# Side-chain requirements of a nanobody directed at a bacterial NIPSNAP protein

The target is a bacterial NIPSNAP domain-containing protein. Its binding site combines helices rich in aromatic and aliphatic residues with strands bearing both hydrophobic and acidic side chains.

Target sequence: MIYLHVTVKVQRGKMKEWTKIFEEKLLPAMNKHGQRLIGAWKTSVGPYDEVIDLYAFEDFTEFQKIREKLFNDPQIQEWLPKIYEITGPEESKILTPLGYGELTS

Starting nanobody sequence: QVQLQESGGGSVQAGGSLRLSCVASGSISSILFMDWYRQAPGKQRELVAGITSDGETYYGDFVKGRFTISRDNAKNTVYLQMDSLKPEDTAVYYCAAQTNFRGFMGRVYWGHGTQVTVSS

The predicted pose of the binder on its target:
């Protein structure tokens, strides 16, 4: 397993709009193509207007296939301009398990 | 935009070696990692090798220790050293750059490909 860790910066005042778009438009497209959301969190203590997402992939081949399908998904493309408008630059990391904790493999 | 340029392909006898290079230019700060794929006529494109930003490498199962990926960050270049080449390795080899775009998806940039031909 490999994991994609994402920090999303949501424009001030747009958190409710972001979570609505994510749940109603983005997540169905992810499920359609097999991008597995492990969890999504809002930072309640720390930086404001921040969301953390964690995704799981079997390996780098699956990662590439799924990510390319998502980029080409018509629903993703339809909502992309709005996503770009209400979010700022994000940070992404590819993580590999250390072999301990609840997500060990 | 990211642009990728492959080089180093050619013809070689079975058992021989080749070194492929891929140079990245443009918006290179958006690149998460780079990898190599190959495609033979009538076949699906398949992973050959990749390297992460901390230097971890991964390979397709068919490689079996014959290929080595490396990079030169100062030149924004990845290399694929291919040893003990077999006729079955004949394919177009593509460099790919995996980028992040708005957190939940990425865009893959592909080079034009470089031909590798291995004769018996």
């Amino acid at each position: 397993m490999i994991y994609l860790h994402v920090t999303v910066k949501v424009q001030r005042g747009k958190m409710k709009e972001w979570t609505k778009i994510f749940e109603e438009k983005l997540l169905p497209a992810m499920n359609k193509h097999g991008q597995r959301l492990i969890g999504a969190w809002k930072t309640s203590v720390g930086p404001y207007d921040e969301v953390i997402d964690l995704y799981a992939f079997e390996d780098f081949t699956e990662f590439q296939k799924i990510r390319e399908k998502l980029f080409n998904d018509p629903q993703i493309q339809e909502w992309l301009p709005k996503i770009y408008e209400i979010t700022g630059p994000e940070e992404s990391k590819i993580l590999t398990p250390l072999g301990y904790g609840e997500l060990t493999s | 935009q990211v642009q990728l340029q492959e080089s180093g392909g050619g013809s070689v006898q079975a058992g021989g070696s080749l070194r492929l290079s891929c140079v990245a230019s443009g918006s290179i700060s958006s690149i998460l990692f780079m990898d190599w794929y190959r495609q033979a006529p009538g076949k699906q494109r398949e992973l050959v090798a990749g390297i992460t930003s901390d230097g971890e490498t991964y390979y397709g199962d068919f490689v079996k220790g014959r290929f080595t990926i490396s990079r030169d960050n100062a030149k924004n270049t990845v290399y694929l050293q291919m040893d003990s080449l077999k006729p079955e390795d004949t394919a177009v080899y593509y460099c790919a750059a995996q980028t992040n775009f708005r957190g939940f998806m990425g865009r893959v940039y592909w080079g034009h490909g470089t031909q590798v031909t291995v004769s018996s």

Residues are numbered sequentially along each chain, not by an antibody scheme. At the outset, the binder's CDR1 and CDR2 loops gather around target Phe60, its framework meets Gln64 and Glu68, and CDR3 reaches both the strand carrying Glu90 and helical residues such as Leu26, Ile76 and Leu80. All structures and effects on binding described here are a prediction model's presumably sensible guesses, and none has been measured. Each variant is compared with its parent, the best design up to that point.

## 1. Y58L

Binder Tyr58, in CDR2, rests against target Phe60. Replacing it with leucine is predicted to diminish binding, and the starting design remains the parent. The variant cannot be placed reliably on the target, so its contacts are unknown. A flat aromatic ring may suit Phe60 better than a branched aliphatic group.

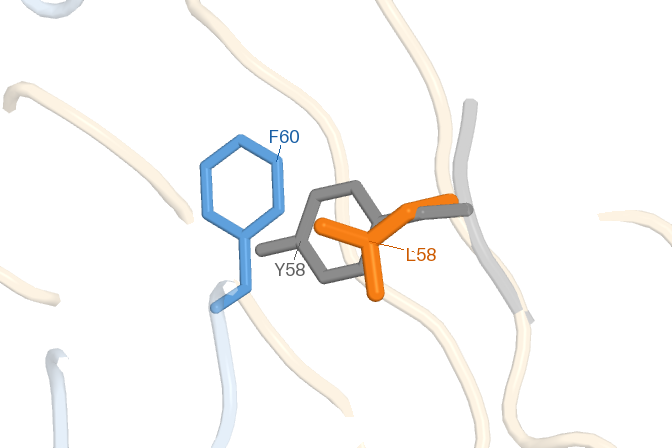
Y58L is overlaid on the parent's pose beside target Phe60, with the old side chain in gray, the new one in orange and the target in blue. Only one of the repeated predictions is pictured each time, with dashes for its possible hydrogen bonds; only those that persist from model to model count as bonds in the text.

## 2. G103E

Glutamate replaces binder Gly103, a CDR3 residue whose backbone hydrogen-bonds to target Glu90. The variant is predicted to bind better and becomes the parent.

Glu103 lies against target Val6 and Tyr55, hydrogen-bonds to Tyr55, and bonds through its backbone to Arg67 and Glu90. The nanobody shifts, bringing its Leu47 and Tyr59 to target Thr61 and its Phe101 to target Leu4, while its Asn100 and Arg102 give up hydrogen bonds. Filling the space beside Tyr55, together with this repositioning, apparently outweighs the cost of placing a carboxylate near target Asp53 and Glu90.

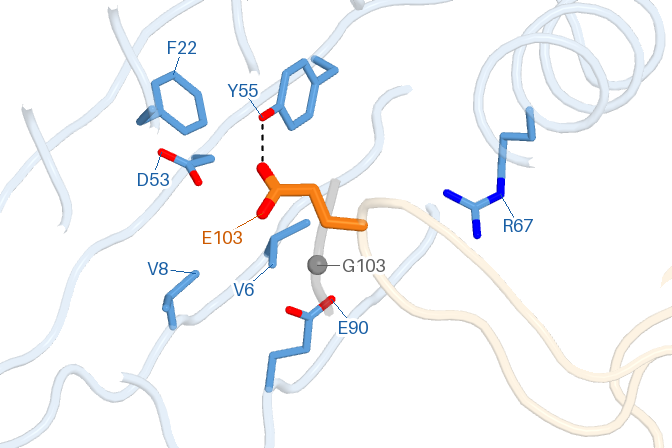
G103E is shown with target residues including Val6, Asp53, Tyr55, Arg67 and Glu90.

## 3. D54G

Binder Asp54, in CDR2, has no persistent contact with the target. Changing it to glycine is predicted to boost binding, and the substitution is carried forward.

Gly54 has no lasting partner either. Elsewhere, binder Arg102 gains a salt bridge to target Glu90, Glu103 meets target Asp53 and Phe104 meets target Phe22, while Phe101 leaves target Arg67. The effect is presumably indirect, perhaps through greater backbone freedom or the removal of a negative charge.

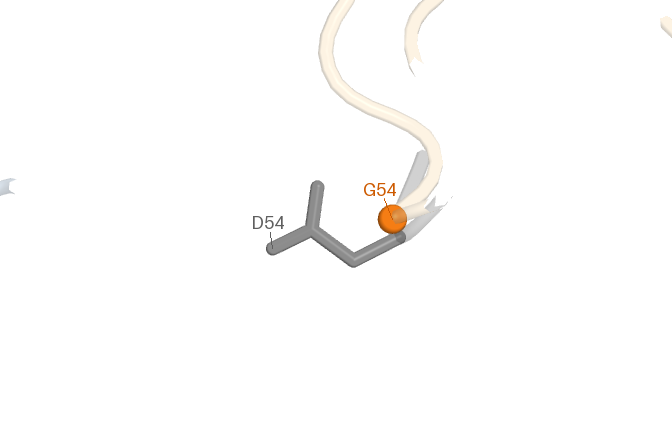
D54G is shown with no target residue near enough to draw.

## 4. Y58R

Binder Tyr58 now lies against target Phe60 and Gln64 and hydrogen-bonds to the latter. Arginine in its place is expected to hurt greatly and is not kept. No dependable pose emerges. Although arginine can donate hydrogen bonds, its flexible, charged side chain is probably a poor substitute for the ring.

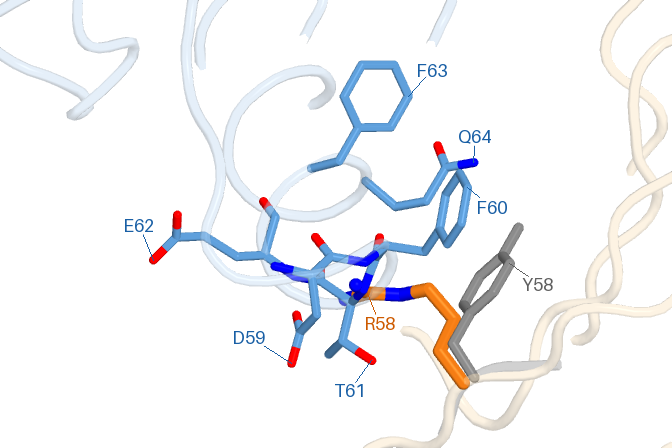
Y58R is overlaid on the parent's pose beside target Asp59 through Gln64.

## 5. F101Q

Glutamine replaces binder Phe101, which sits in CDR3 against target Leu4, Ser92 and Ile94. This variant is predicted to bind far worse, and the parent stands.

Gln101 holds no stable contact, and the pose moves. Binder Arg102 loses interactions with target Arg67, Tyr84 and Glu90, while binder Glu103 and Phe104 settle against Tyr84. A polar amide seems unable to anchor the loop on this largely hydrophobic strand surface.

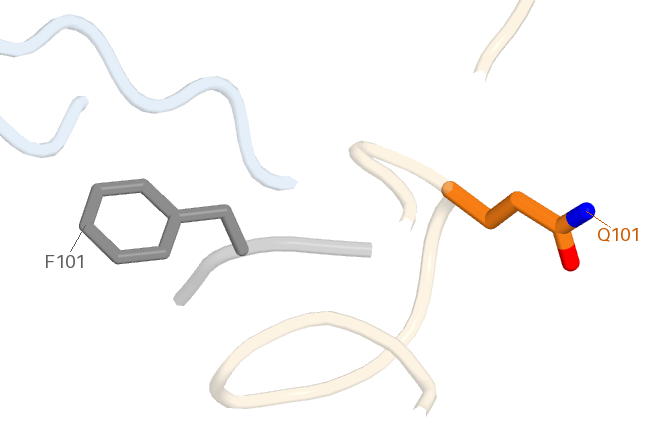
F101Q is shown with the parent overlaid on the new pose and no target residue within drawing range.

## 6. Y58L

Leucine again replaces binder Tyr58, this time in a parent where the tyrosine engages both target Phe60 and Gln64. The substitution is predicted to diminish binding sharply and is dropped. The pose is too uncertain to interpret, but the absence of both ring and hydroxyl is a plausible cause.

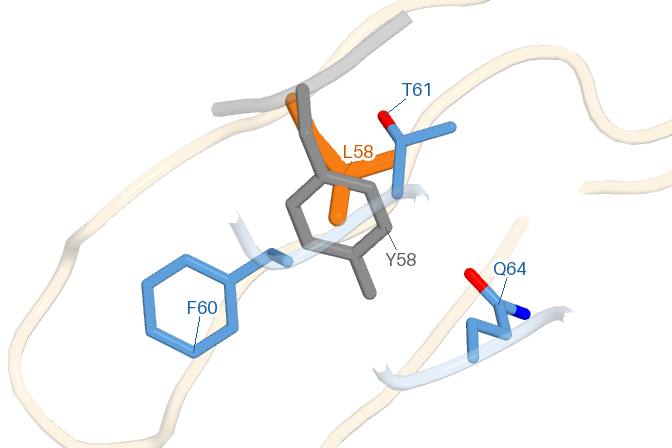
Y58L is shown with target Phe60, Thr61 and Gln64.

## 7. E103D

Binder Glu103 contacts target Val6, Asp53 and Tyr55, with a hydrogen bond to Tyr55. Shortening it to aspartate is expected to hurt, so glutamate stays.

Asp103 preserves the hydrogen bonds and remains near the target's acidic Asp53 and Glu90, but no longer fits against Asp53. Binder Phe104 also loses target Phe22. The shorter side chain probably pays a similar electrostatic price while filling less space.

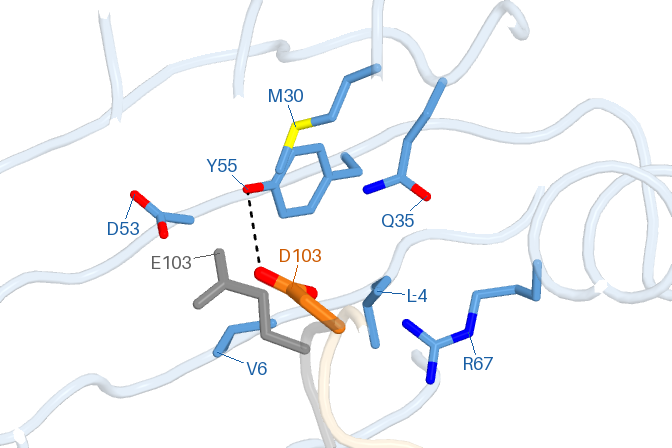
E103D is shown with target residues including Val6, Asp53, Tyr55 and Arg67.

## 8. Y58T

Threonine takes the place of binder Tyr58, the partner of target Phe60 and Gln64. The variant is predicted to bind much worse and is set aside. Its position on the target is unresolved. A hydroxyl on a short side chain presumably supplies neither the reach nor the surface of tyrosine.

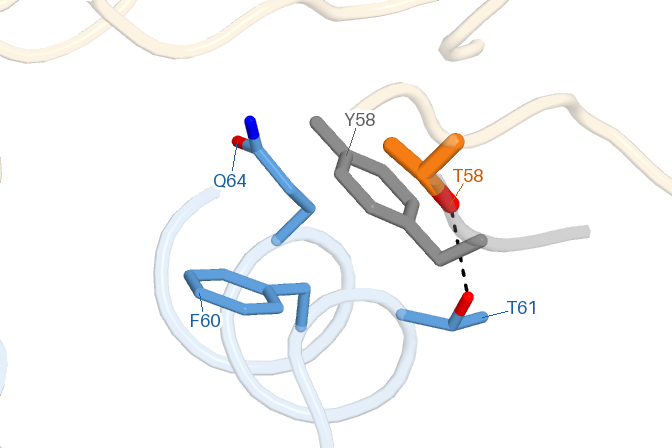
Y58T is shown beside target Phe60, Thr61 and Gln64.

## 9. Y59F

Binder Tyr59, in CDR2, hydrogen-bonds through its backbone to target Thr61. Removing its hydroxyl to give phenylalanine is predicted to leave binding about the same, and the parent is retained. Phe59 makes the same backbone bond, which suggests that the hydroxyl contributes little.

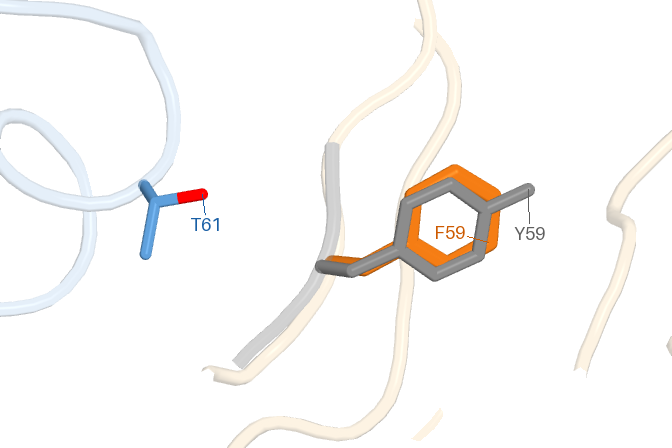
Y59F is shown next to target Thr61.

## 10. Y59S

Serine removes the whole ring of binder Tyr59, whose contact is the backbone bond to target Thr61. This is expected neither to help nor to hurt appreciably, and tyrosine stays. The bond persists in Ser59, so the position appears to act through its main chain.

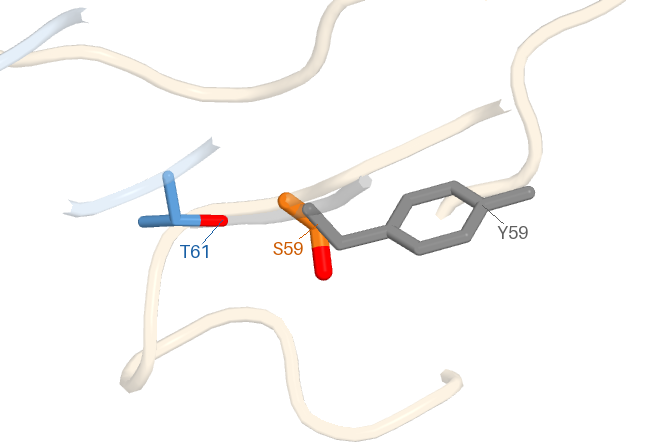
Y59S is shown next to target Thr61.

## 11. F101T

Binder Phe101, lying on target Leu4, Ser92 and Ile94, becomes threonine. The substitution is predicted to diminish binding severely and is not adopted.

Thr101 only grazes target Glu90. In the shifted pose, binder Arg102 meets target Pro89 but loses its salt bridge to Glu90 and its backbone bond to Arg67. As with glutamine, the loss of a sizeable hydrophobic group seems to unseat the neighbouring loop residues.

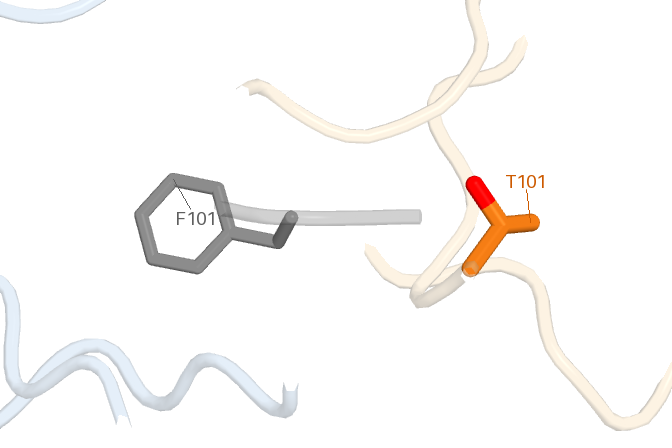
F101T is shown with the parent overlaid on the new pose and no target residue close enough to draw.

## 12. F101L

Leucine replaces binder Phe101 at the same patch of target Leu4, Ser92 and Ile94. The variant is predicted to bind better and becomes the parent.

Leu101 keeps these partners and adds target Lys93. The backbone of binder Glu103 also bonds to target Gln35, and binder Met105 meets target Phe71. Set beside glutamine and threonine, this suggests that the position needs hydrophobic bulk without needing aromaticity, and that leucine's shape fits better.

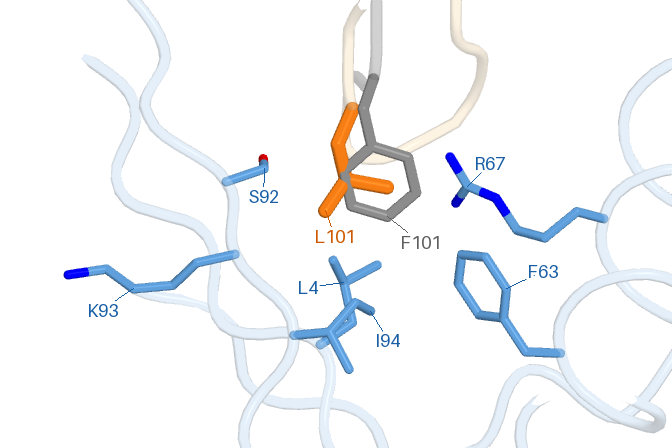
F101L is shown with target residues including Leu4, Ser92, Lys93 and Ile94.

## 13. Q98F

Binder Gln98, near the base of CDR3, hydrogen-bonds to target Gln64. Phenylalanine here is expected to hurt greatly, and glutamine is retained.

Phe98 presses against target Phe63 and Gln64, and binder Leu101 gains contacts, but the hydrogen bond disappears. Binder Tyr58 also loses its hold on Gln64, and binder Glu56 leaves target Phe60. The ring probably disrupts polar contacts worth more than the added packing.

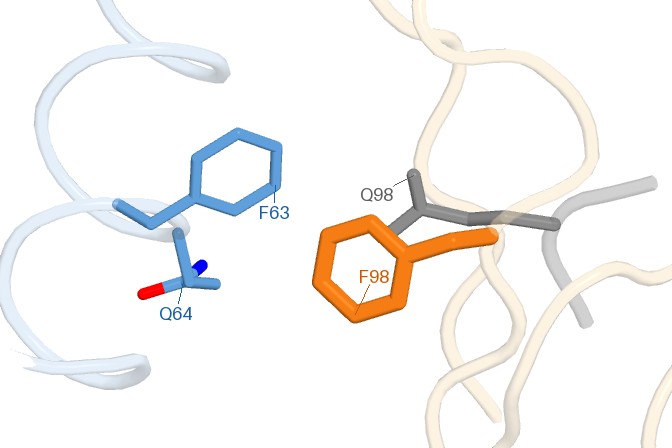
Q98F is shown with target Phe63 and Gln64.

## 14. G106S

Serine replaces binder Gly106, a CDR3 residue with no sustained target contact. The substitution is predicted to boost binding and is carried forward. Ser106 merely brushes target Arg67 and Phe71, so the contacts hardly explain the gain. Serine may restrict the loop's flexibility and favor its bound shape.

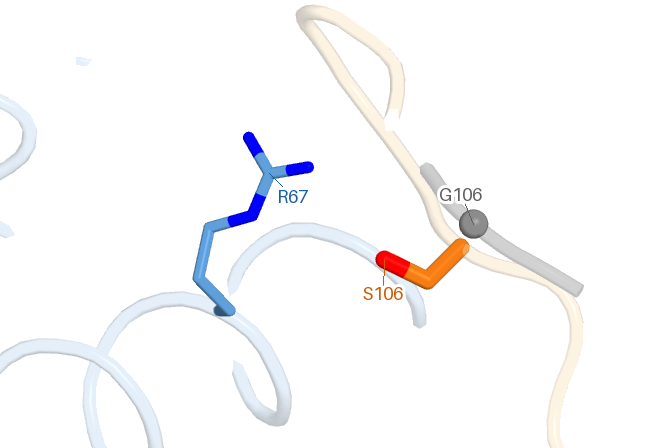
G106S is shown beside target Arg67.

## 15. Q98S

Binder Gln98, hydrogen-bonded to target Gln64, is shortened to serine. The variant is predicted to bind worse, leaving the parent in place. Ser98 makes no lasting contact, although binder Asp35 picks up a bond to Gln64. Together with the phenylalanine variant, this suggests that position 98 needs both polarity and reach.

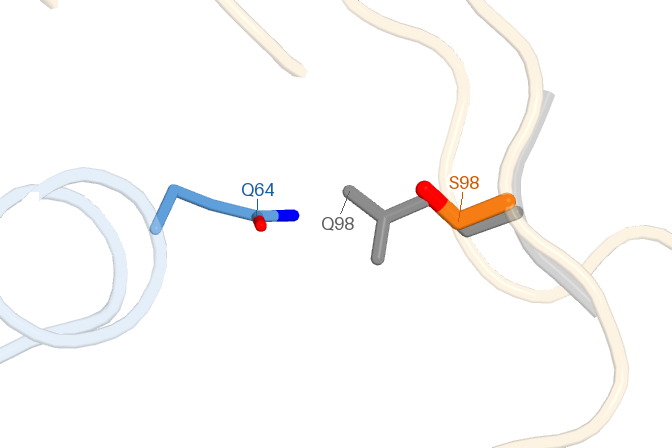
Q98S is shown beside target Gln64.

## 16. D35Y

Binder Asp35, in CDR1, makes only glancing contact with target Gln64. Tyrosine at this position is predicted to diminish binding strongly and is not kept.

Tyr35 lies against Gln64 and hydrogen-bonds to it, binder Tyr37 bonds to target Glu68, and binder Leu101 gains contacts with target Phe63 and Ser92. These additions do not account for the outcome. The large ring may crowd an already occupied region.

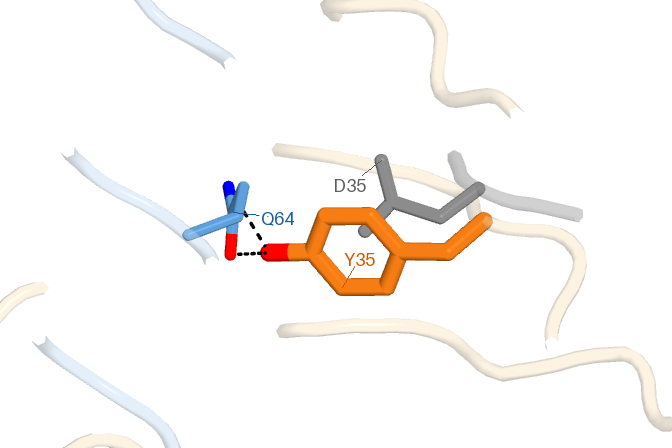
D35Y is shown with target Gln64.

## 17. Y58L

In the present parent, binder Tyr58 still rests on target Phe60 and Gln64 and hydrogen-bonds to Gln64. With leucine in its place, the variant is predicted to bind far worse, and tyrosine stays.

Leu58 keeps contact with Phe60 but not with Gln64, and the salt bridge between binder Arg45 and target Glu68 is lost. Hydrophobic contact alone seems insufficient, in line with every other replacement at this position.

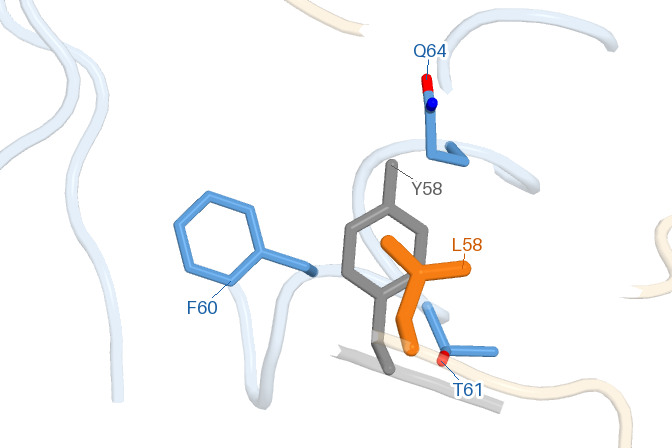
Y58L is shown among target Phe60, Thr61 and Gln64.

## The resulting design and what the target asks of a binder

The best design carries D54G/F101L/G103E/G106S. It is predicted to bind far better than the starting nanobody, and its interface is modelled with confidence.

Final sequence: QVQLQESGGGSVQAGGSLRLSCVASGSISSILFMDWYRQAPGKQRELVAGITSGGETYYGDFVKGRFTISRDNAKNTVYLQMDSLKPEDTAVYYCAAQTNLREFMSRVYWGHGTQVTVSS

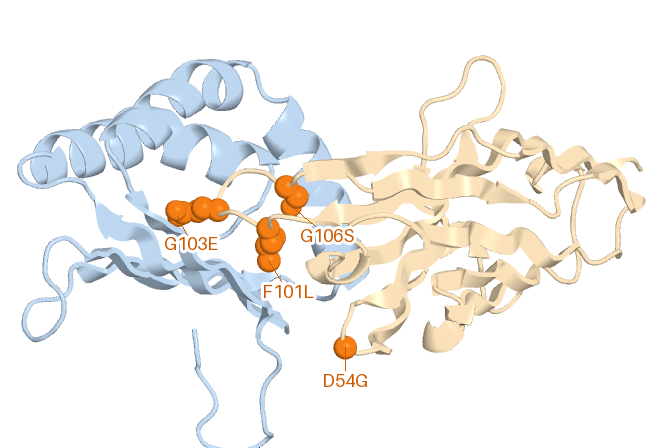
The whole final complex is shown with the target in pale blue, the binder in pale orange and the side chains that differ from the start as orange spheres.

The predictions favor a binder that engages two regions. On the helix carrying target Phe60 and Gln64, binder Phe33, Thr52, Glu56 and Tyr58 surround Phe60, while Tyr58 and Gln98 hydrogen-bond to Gln64. Tyrosine at 58 and glutamine at 98 are preferred over every alternative tried. Framework Arg45 and Asp61 add salt bridges to target Glu68 and Lys65.

Between the target's strands and helices, CDR3 carries the interface. The predictions favor a hydrophobic residue at binder position 101, with leucine the best tried, and a glutamate at 103 that reaches target Val6 and Tyr55 despite the nearby acids. Binder Arg102 pairs with target Glu90, and binder Phe104 and Met105 cover hydrophobic helical surface, although these positions are not varied. Glycine at 54 and serine at 106 are favored with little or no direct contact, whereas position 59 tolerates both phenylalanine and serine.

The predictions argue against polar residues at binder position 101, removal of the ring at 58, shorter side chains at 98 or 103, and aromatic bulk at 35 or 98, even where that bulk creates new contacts.